Substitutions in an antibody Fv against an acyl carrier protein from Streptosporangiales

The target is an acyl carrier protein from Streptosporangiales, and the sequence shown may be one domain of a larger protein. The binder is an antibody Fv with a heavy and a light chain, each numbered sequentially along the sequence given here.

Target sequence: MTISLNDMVEIWREVLMVDDVGPRSDFFDLGGHSLTATRIVQRVEQACGVRLPVSAVHDHPTPEALTALLGTPRFTGR

Starting binder, heavy then light chain: VH: QVQLVESGGGVVQPGRSLRLSCAASGFTVSEYDMHWVRQAPGKGLEWVALIGRLFGKTYYADSVKGRFTISRDNSKNTVYLQVNTLRAEDTALYYCARGGDPNSYNADRTLAYWGQGTLVTVSS VL: QSVLTQPPSVSAAPGQMVTISCSGSSSNIGLKGVSWYQHLPGTAPKLLIYDNNKRASGIPDRFSGSKSGTSVTLGITGLQTGDEADYYCGTRERGTDSIVFGGGTKLTVL

In silico complex, binder last:
């Protein structure tokens, strides 16, 4: 299973309880904090089996950026 | 090539049930949001239900909520619509449709691929 | 659905141009991109336009889309008899994962 950009947008929407989430919506502008970052990482692992550190959300604070991180060789096995 | 083939329609009496099937080929159904859309005779398109790629979450139009159930069997690459307690107003051609590329935000809720439909006639 | 409003019919002669409107609200068209579908008699619906103005693969450039506020418009130039069909706008409704469609517009090419 792979996580898509639209899957990540849905995770953001549900965890942050915000309807208007797009690819470049900033985690912090949407009211993100350490608990919601933890929930995002948990949902990502649940969806695709990849364990991200919570800092990945802080370092890649948009659905587009975090999805792109998951596409790198470190996480794809290619 | 992407194909969607619906089946299971027929003529039934009110109050009866049917299971509609949508057999997919050329892609894996669990990788896309999958939808049912219907068109009653002389009417427009009406969205009916979807099953989401993420965790298989289901959503329904108010007109069918509580009576219809969308599901999928990934081993058969098939989406189902269980249509219970059928009414005359459920008479329609039922289409299966695949959602847009999940990596393309611009294609969100876009139905690029459709089957030819299966006809359900509820005759009283 | 009556949430998105389309004229029930339009007509024009071959070679001419027609526009089909679709009016909604800030909870659908004002928020999300709109798709246009062509439904020829006896066939499956076909995607023409997505995200307001992007043509689907294989759709000729005489089909175009535009958006202004809570309204969108499908434009068809160089009308052909094969364009005679029903046309639907569709989009995501705010706060739901549902799609809402317009009521459809029958195009007659005379």
């Amino acid at each position: 299973m792979t996580i898509s950009l639209n899957d990540m947008v849905e995770i953001w929407r549900e965890v942050l309880m915000v309807d208007d989430v797009g690819p470049r919506s900033d985690f912090f502008d949407l009211g993100g904090h350490s608990l919601t970052a933890t929930r995002i990482v948990q949902r990502v692992e649940q969806a695709c089996g990849v364990r991200l550190p919570v800092s990945a959300v802080h370092d890649h604070p948009t659905p587009e950026a975090l999805t792109a991180l998951l596409g790198t060789p470190r996480f794809t096995g290619r | 090539q992407v194909q969607l083939v619906e089946s299971g329609g027929g003529v039934v009496q009110p109050g009866r049930s049917l299971r509609l099937s949508c057999a997919a080929s050329g892609f894996t159904v669990s990788e896309y949001d999958m939808h049912w859309v219907r068109q009653a005779p002389g009417k427009g398109l009406e969205w009916v239900a979807l099953i989401g790629r993420l965790f298989g979450k289901t959503y329904y139009a108010d007109s069918v909520k509580g009576r219809f159930t969308i599901s999928r069997d990934n081993s058969k690459n098939t989406v189902y619509l269980q249509v219970n307690t059928l009414r005359a107003e459920d008479t329609a051609l039922y289409y299966c449709a695949r959602g847009g590329d999940p990596n393309s935000y611009n294609a969100d809720r876009t139905l690029a691929y459709w089957g030819q439909g299966t006809l359900v006639t509820v005759s009283s | 659905q009556s949430v998105l409003t389309q004229p029930p019919s339009v007509s024009a002669a071959p070679g001419q141009m027609v526009t089909i409107s679709c009016s909604g609200s800030s909870s659908n068209i004002g928020l999300k991109g709109v798709s246009w579908y062509q439904h020829l008699p006896g066939t499956a619906p076909k995607l023409l336009i997505y995200d307001n103005n992007k043509r689907a693969s294989g759709i000729p450039d005489r089909f175009s889309g535009s958006k202004s506020g809570t309204s969108v418009t499908l434009g068809i130039t160089g009308l052909q008899t094969g364009d005679e069909a029903d046309y639907y706008c569709g989009t995501r409704e705010r706060g739901t994962d549902s799609i809402v469609f317009g009521g459809g517009t029958k195009l007659t090419v005379l």

Every structure and every binding outcome below was computed, and none has been measured.

The first candidate changes the starting design by heavy P102Q + heavy D108H + light R92D. The complex formed by the target and the binder bearing these three is likely looser than with the starting design, which stays the running best. Heavy P102, in CDR-H3, packs on target S4 and hydrogen bonds through its own backbone to S4 and N6. Heavy D108, in the same loop, makes only marginal contact with N6. Light R92, in CDR-L3, forms a salt bridge with target E10. The model gives no reliable placement for the new side chains. An aspartate at light 92 would face E10 with like charge, which may contribute, but the three effects cannot be separated.

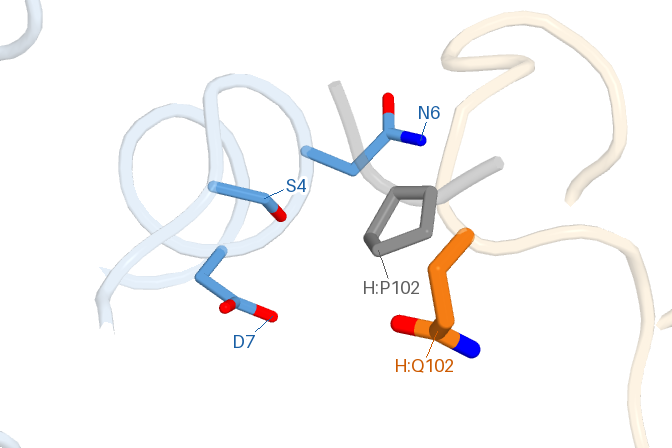
Heavy P102Q near target S4, N6 and D7, with the old side chain in gray, the new one in orange and the target's residues in blue. In every panel, a dashed line is a polar contact in that particular model; the description keeps to bonds found in a majority of the models.

The next candidate carries heavy S104K alone. As a variant of the running best, it is predicted to be a weaker binder of the target, and it is not carried forward. S104 sits in CDR-H3 and hydrogen bonds to target N6 through its backbone, so its side chain is not what makes the contact. Where the lysine goes is not resolved with confidence. An added positive charge with no clear partner may be unwelcome here, though the contacts alone do not explain the loss.

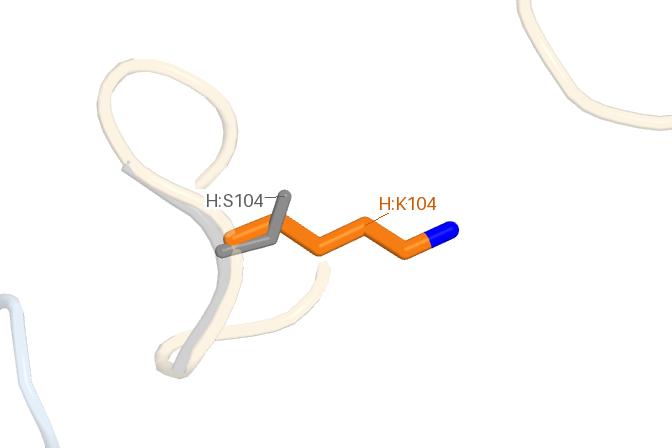
Heavy S104K, with no target residue close enough to be drawn.

Three contact residues change together in heavy L54T + heavy F55W + heavy Y105R. This variant's predicted affinity for the target decreased by a large margin, and the starting design remains the running best. In CDR-H2, L54 packs on target D7 and I11, and F55 packs on Q46 and A47. In CDR-H3, Y105 packs on G22 and P23. The substitutions bring a smaller, more polar side chain, a larger aromatic one and a charged one, respectively. Trading greasy or aromatic surface for polarity at 54 and 105 is a plausible cause, but the variant's interface is not reliably modelled and no single change can be blamed.

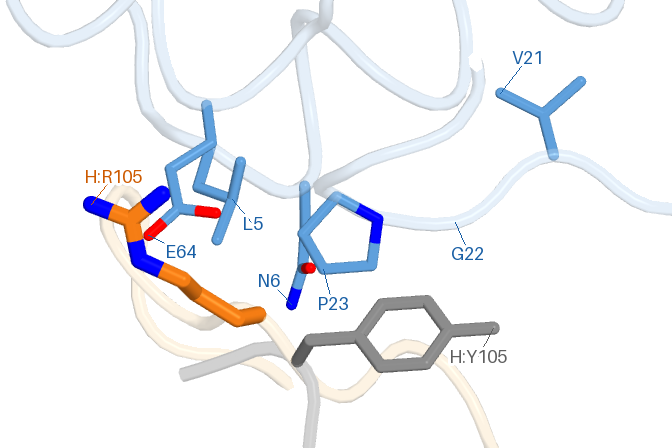
Heavy Y105R laid onto the earlier design's pose, near target L5, N6, V21, G22, P23 and E64.

Heavy R53E + heavy L54I + heavy N103S comes next. Per the model, the trio probably lowers affinity for the target, and by a lot, so it is set aside. R53, in CDR-H2, forms a salt bridge with target D7 and also hydrogen bonds through its side chain to the backbone of T2. L54 packs beside it on D7 and I11. N103, in CDR-H3, packs on S4 and reaches the backbone of L5 with its side chain. Glutamate at 53 would set a negative charge against D7 where there had been a positive one, a likely contributor. The other two changes are milder in character, but their share is unknown, and the new contacts are not dependable.

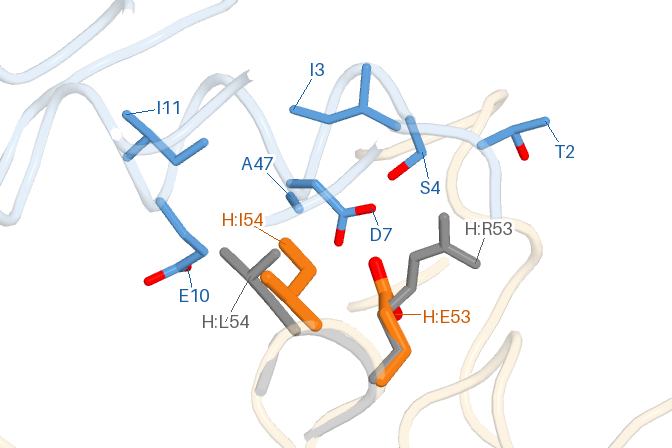
Heavy L54I and R53E laid onto the earlier design's pose, near target T2, I3, S4, D7, E10, I11 and A47.

The following candidate combines heavy K57T + heavy P102E + heavy S104Y. Affinity class, as predicted: compromised, and the running best is unchanged. K57, in CDR-H2, lies near target E14 without a firm contact, and threonine removes its positive charge. P102 and S104 are the CDR-H3 positions whose backbones hydrogen bond to the target, P102 to S4 and N6 and S104 to N6. The model is unsure how the altered side chains sit. Losing a positive charge and adding a negative one close to an acidic helix could both hurt, but the result belongs to the combination.

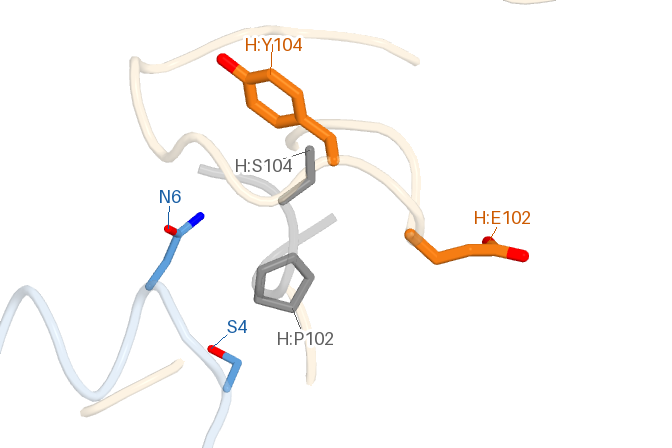
Heavy P102E and S104Y laid onto the earlier design's pose, near target S4 and N6.

Heavy G52I is a single substitution in CDR-H2. Carrying it, the binder is, in relation to the running best, predicted to be far improved in binding, and it becomes the new running best. Glycine has no side chain and made no lasting contact with the target, whereas isoleucine packs on target E10. Elsewhere, light R92 moves its salt bridge from E10 to D19, and the backbone of light G95 gains a hydrogen bond to D19. Heavy R109 also comes near target R13, a pairing of like charges. The likeliest reason for the gain is that isoleucine fills space glycine left empty, its greasy surface resting against the carbon chain of E10.

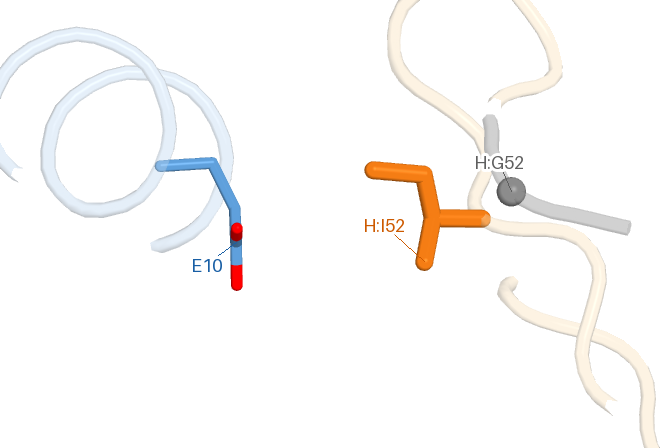
Heavy G52I near target E10.

On this improved design, heavy F55E is tried alone. The complex formed by the target and the binder bearing F55E is likely much looser than with the running best, which is kept. F55 packs on target Q46 and A47. The glutamate's position is not predicted with confidence, so its contacts cannot be read. Swapping an aromatic ring for a charged chain probably forfeits that packing.

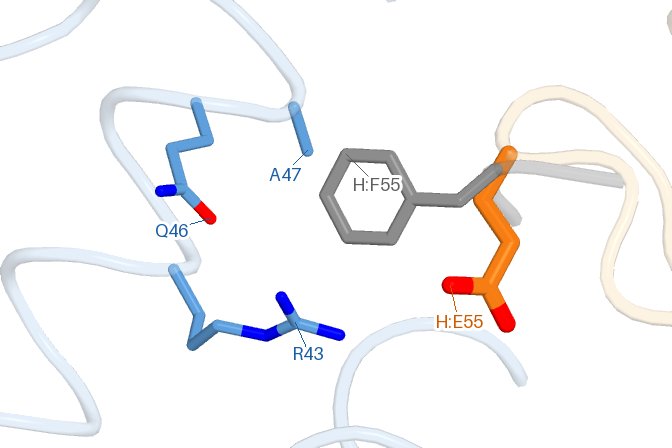
Heavy F55E laid onto the earlier design's pose, near target R43, Q46 and A47.

The same position then takes asparagine, heavy F55N. As a variant of the running best, it is predicted to be a weaker binder of the target, and it too is dropped. Here the interface is modelled, and N55 holds no lasting contact where F55 had packed on Q46 and A47. Heavy L54 gains packing on M1 and heavy K57 a salt bridge with E14, while light R92 loses its salt bridge with D19. Those gains apparently do not make up for the missing ring, as a small polar side chain offers little surface to pack.

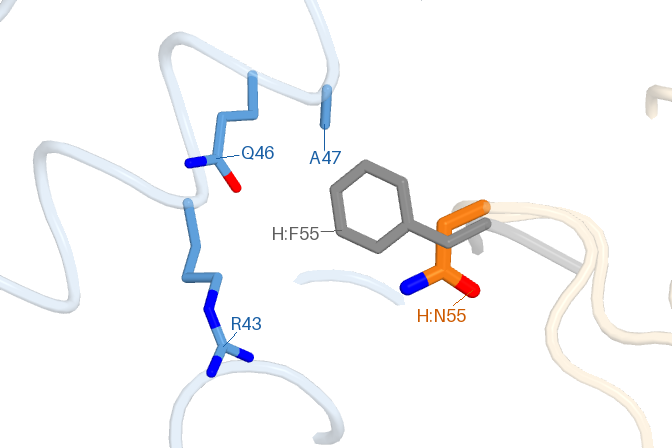
Heavy F55N near target R43, Q46 and A47.

Heavy S104Y returns, now with light A56P + light E93D. This variant's predicted affinity for the target increased, and it becomes the running best. Y104 keeps the backbone hydrogen bond to target N6 that S104 had. Light A56, in CDR-L2, and light E93, in CDR-L3, have no lasting target contact before or after. The salt bridge from light R92 and the backbone hydrogen bond from light G95, both to D19, are lost, as is the like-charge approach of heavy R109 to R13. The contacts therefore do not account for the gain, and it cannot be assigned to any one of the three.

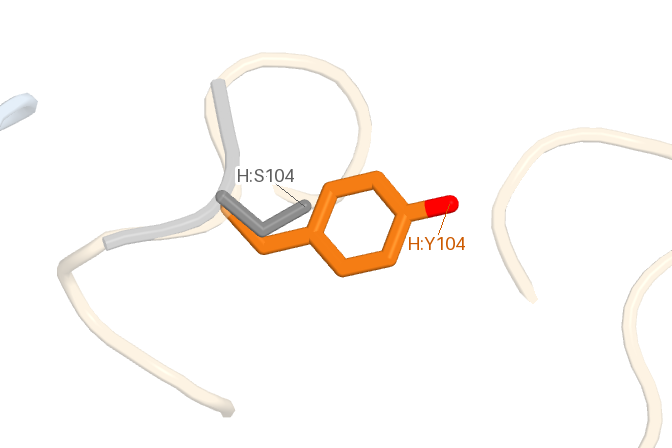
Heavy S104Y, with no target residue close enough to be drawn.

Light R94D changes one residue in CDR-L3. Per the model, it probably lowers affinity for the target, and severely, so the running best stands. R94 lies at the edge of target D20, and D94 sits just as marginally by D19. Two contacts elsewhere disappear: heavy K57's salt bridge with E10 and the hydrogen bond from the side chain of heavy N103 to the backbone of L5. The simplest reading is charge, since an aspartate beside D19 and D20 adds repulsion where an arginine suited them.

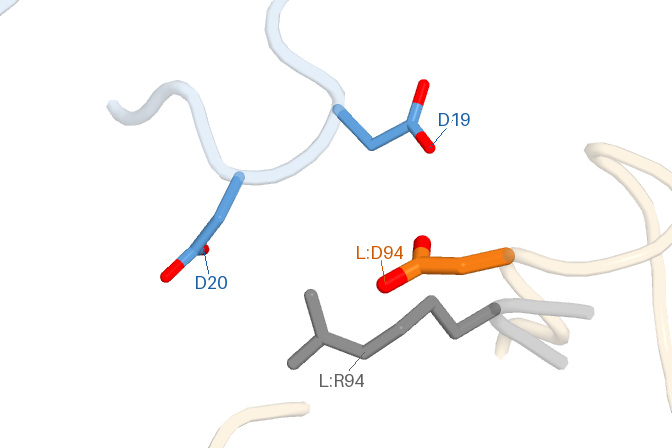
Light R94D near target D19 and D20.

Heavy P102Q is now tested by itself. Affinity class, as predicted: badly compromised, and the substitution is not kept. P102 packs on S4 and hydrogen bonds through its backbone to S4 and N6. Q102 keeps the backbone bond to S4 but reaches N6 with its side chain instead, and the packing on S4 is gone. Heavy N103 also loses its contacts with S4 and L5, and heavy K57 its salt bridge with E10. New contacts appear, including packing of heavy Y105 on L5 and a salt bridge from heavy R109 to E10, yet they seem not to compensate. A polar, flexible glutamine is probably a poor replacement for compact, rigid proline.

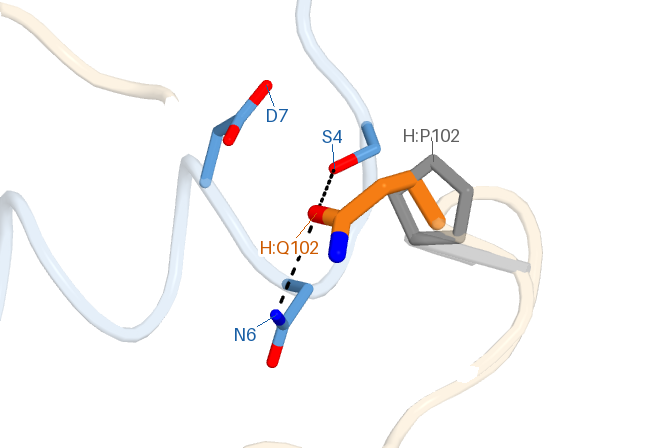
Heavy P102Q near target S4, N6 and D7.

Light D97K reverses a charge in CDR-L3. Carrying it, the binder is, in relation to the running best, predicted to be improved in binding, and it becomes the new running best. D97 had a salt bridge with target R13; K97 has one with D19 instead. One salt bridge replaces another, so the count does not explain the gain. A positive charge may simply suit the acidic D19 and D20 stretch better.

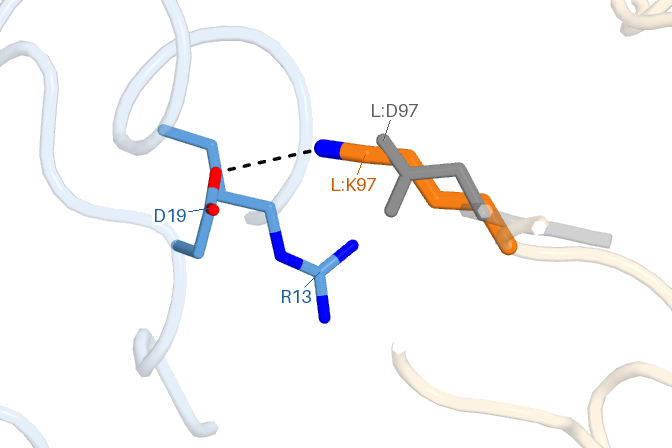
Light D97K near target R13 and D19.

Heavy G56S adds a small hydroxyl-bearing side chain in CDR-H2. The complex formed by the target and the binder bearing G56S is likely about as tight as with the running best, which is retained. Neither G56 nor S56 has a lasting contact with the target, which fits a change of little consequence.

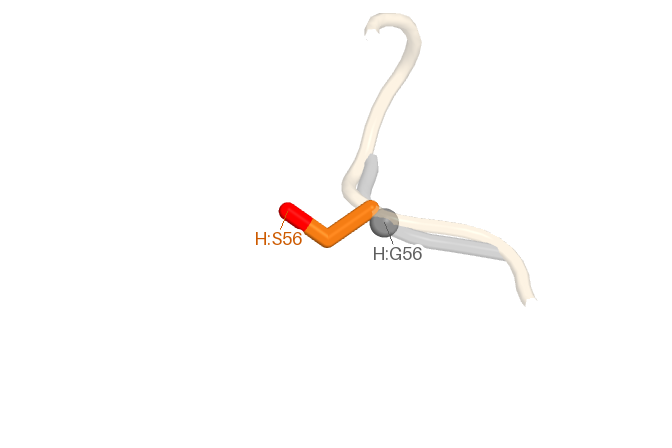
Heavy G56S, with no target residue close enough to be drawn.

Heavy F55E is tried again on the current design. As a variant of the running best, it is predicted to be a much weaker binder of the target, and it is rejected. F55 now packs on R43 as well as Q46 and A47. This time the glutamate is placed, and it forms a salt bridge with R43. Even so, the packing on Q46 and A47 is lost, along with contacts of heavy R53 with M1, heavy L54 with E10 and heavy K57 with E10. New salt bridges from heavy R109 to E10 and light R92 to D19 do not rescue it. One ionic pair is apparently a poor exchange for the aromatic packing.

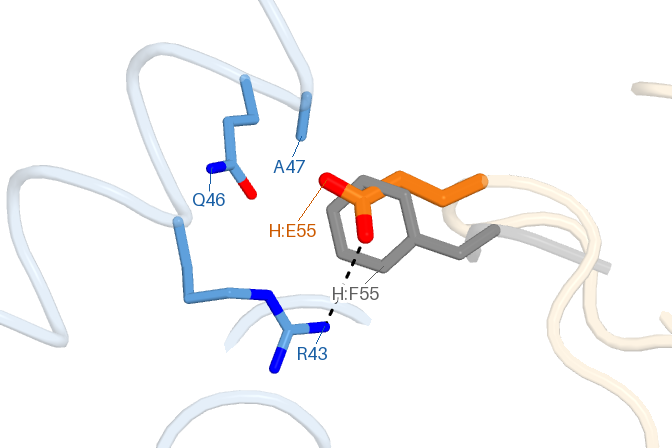
Heavy F55E near target R43, Q46 and A47.

Heavy Y105N + light R92D + light K97Y spans both chains. This variant's predicted affinity for the target decreased sharply, and the running best is unchanged. Y105 packs on V9, G22 and P23, R92 lies near R13 with like charge, and K97 has its salt bridge with D19. The model offers no trustworthy arrangement for the replacements. Losing the tyrosine's aromatic surface and two positive charges near acidic residues may all matter, but the changes came together.

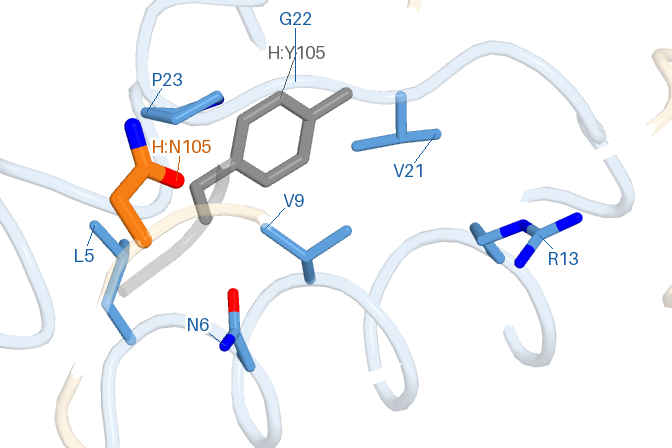
Heavy Y105N near target L5, N6, V9, R13, V21, G22 and P23.

Heavy F55L keeps a greasy side chain but removes the ring. Per the model, it probably lowers affinity for the target, again by a large margin, and it is not adopted. L55 still packs on Q46 and A47 but no longer on R43. Around it, heavy I52 loses its packing on E10, and heavy R53 loses M1 and the backbone of T2 while gaining a hydrogen bond to S4. Leucine's lack of an aromatic face is the likely shortfall, so greasiness alone does not seem to be enough.

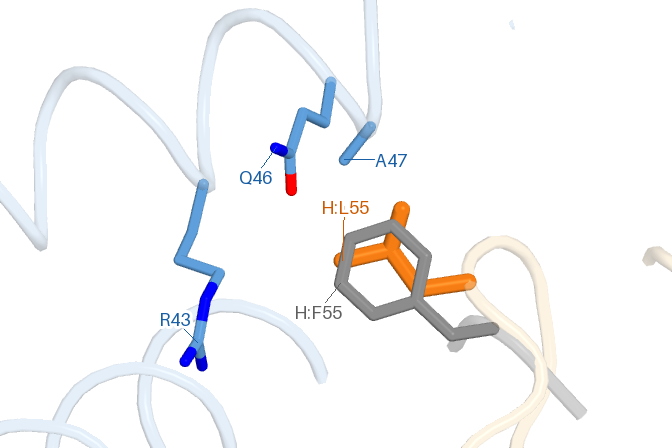
Heavy F55L near target R43, Q46 and A47.

The overall best is therefore the design carrying heavy G52I + heavy S104Y + light A56P + light E93D + light D97K, predicted to bind far better than the starting design.

Final binder, heavy then light chain: VH: QVQLVESGGGVVQPGRSLRLSCAASGFTVSEYDMHWVRQAPGKGLEWVALIIRLFGKTYYADSVKGRFTISRDNSKNTVYLQVNTLRAEDTALYYCARGGDPNYYNADRTLAYWGQGTLVTVSS VL: QSVLTQPPSVSAAPGQMVTISCSGSSSNIGLKGVSWYQHLPGTAPKLLIYDNNKRPSGIPDRFSGSKSGTSVTLGITGLQTGDEADYYCGTRDRGTKSIVFGGGTKLTVL

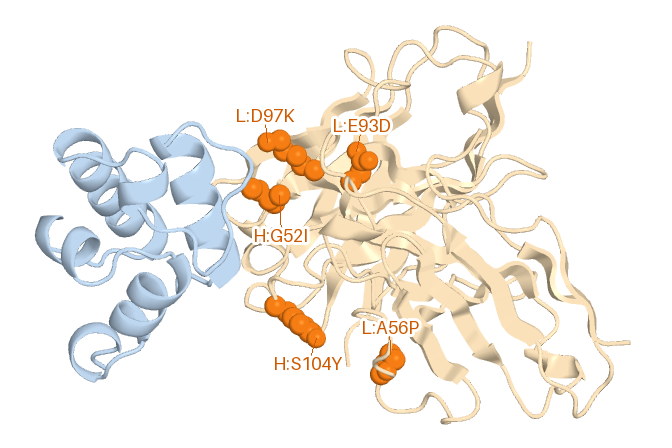
The whole final complex, with the target in pale blue, the binder in pale orange and the side chains that differ from the start as orange spheres.

What the predictions favor is a binder that reads this target mainly through heavy CDR-H2 and CDR-H3. At heavy 55, an aromatic phenylalanine belongs against R43, Q46 and A47: glutamate, asparagine and leucine all lose on their own, and tryptophan was seen only within a losing combination. At heavy 52, isoleucine against E10 is clearly preferred to glycine. Heavy P102 should stay, since glutamine alone costs a great deal. Heavy R53, L54, N103 and Y105 hold contacts worth keeping, though they were altered only in groups, so their individual worth is inferred.

Charge is the other theme. The target shows acids at D7, E10, E14, D19 and D20, and positive side chains suit them: heavy R53 and K57, and light R94 and K97. Light R94D and D97K, each tested alone, support this for the light chain. Avoid placing new acids there, but do not add positive charge everywhere, because R13 lies close by and heavy S104K was predicted to weaken binding. Tyrosine at heavy 104 was part of one gain and one loss, so its own value remains open, as does that of light A56P and E93D. Heavy G56 appears to tolerate serine without benefit.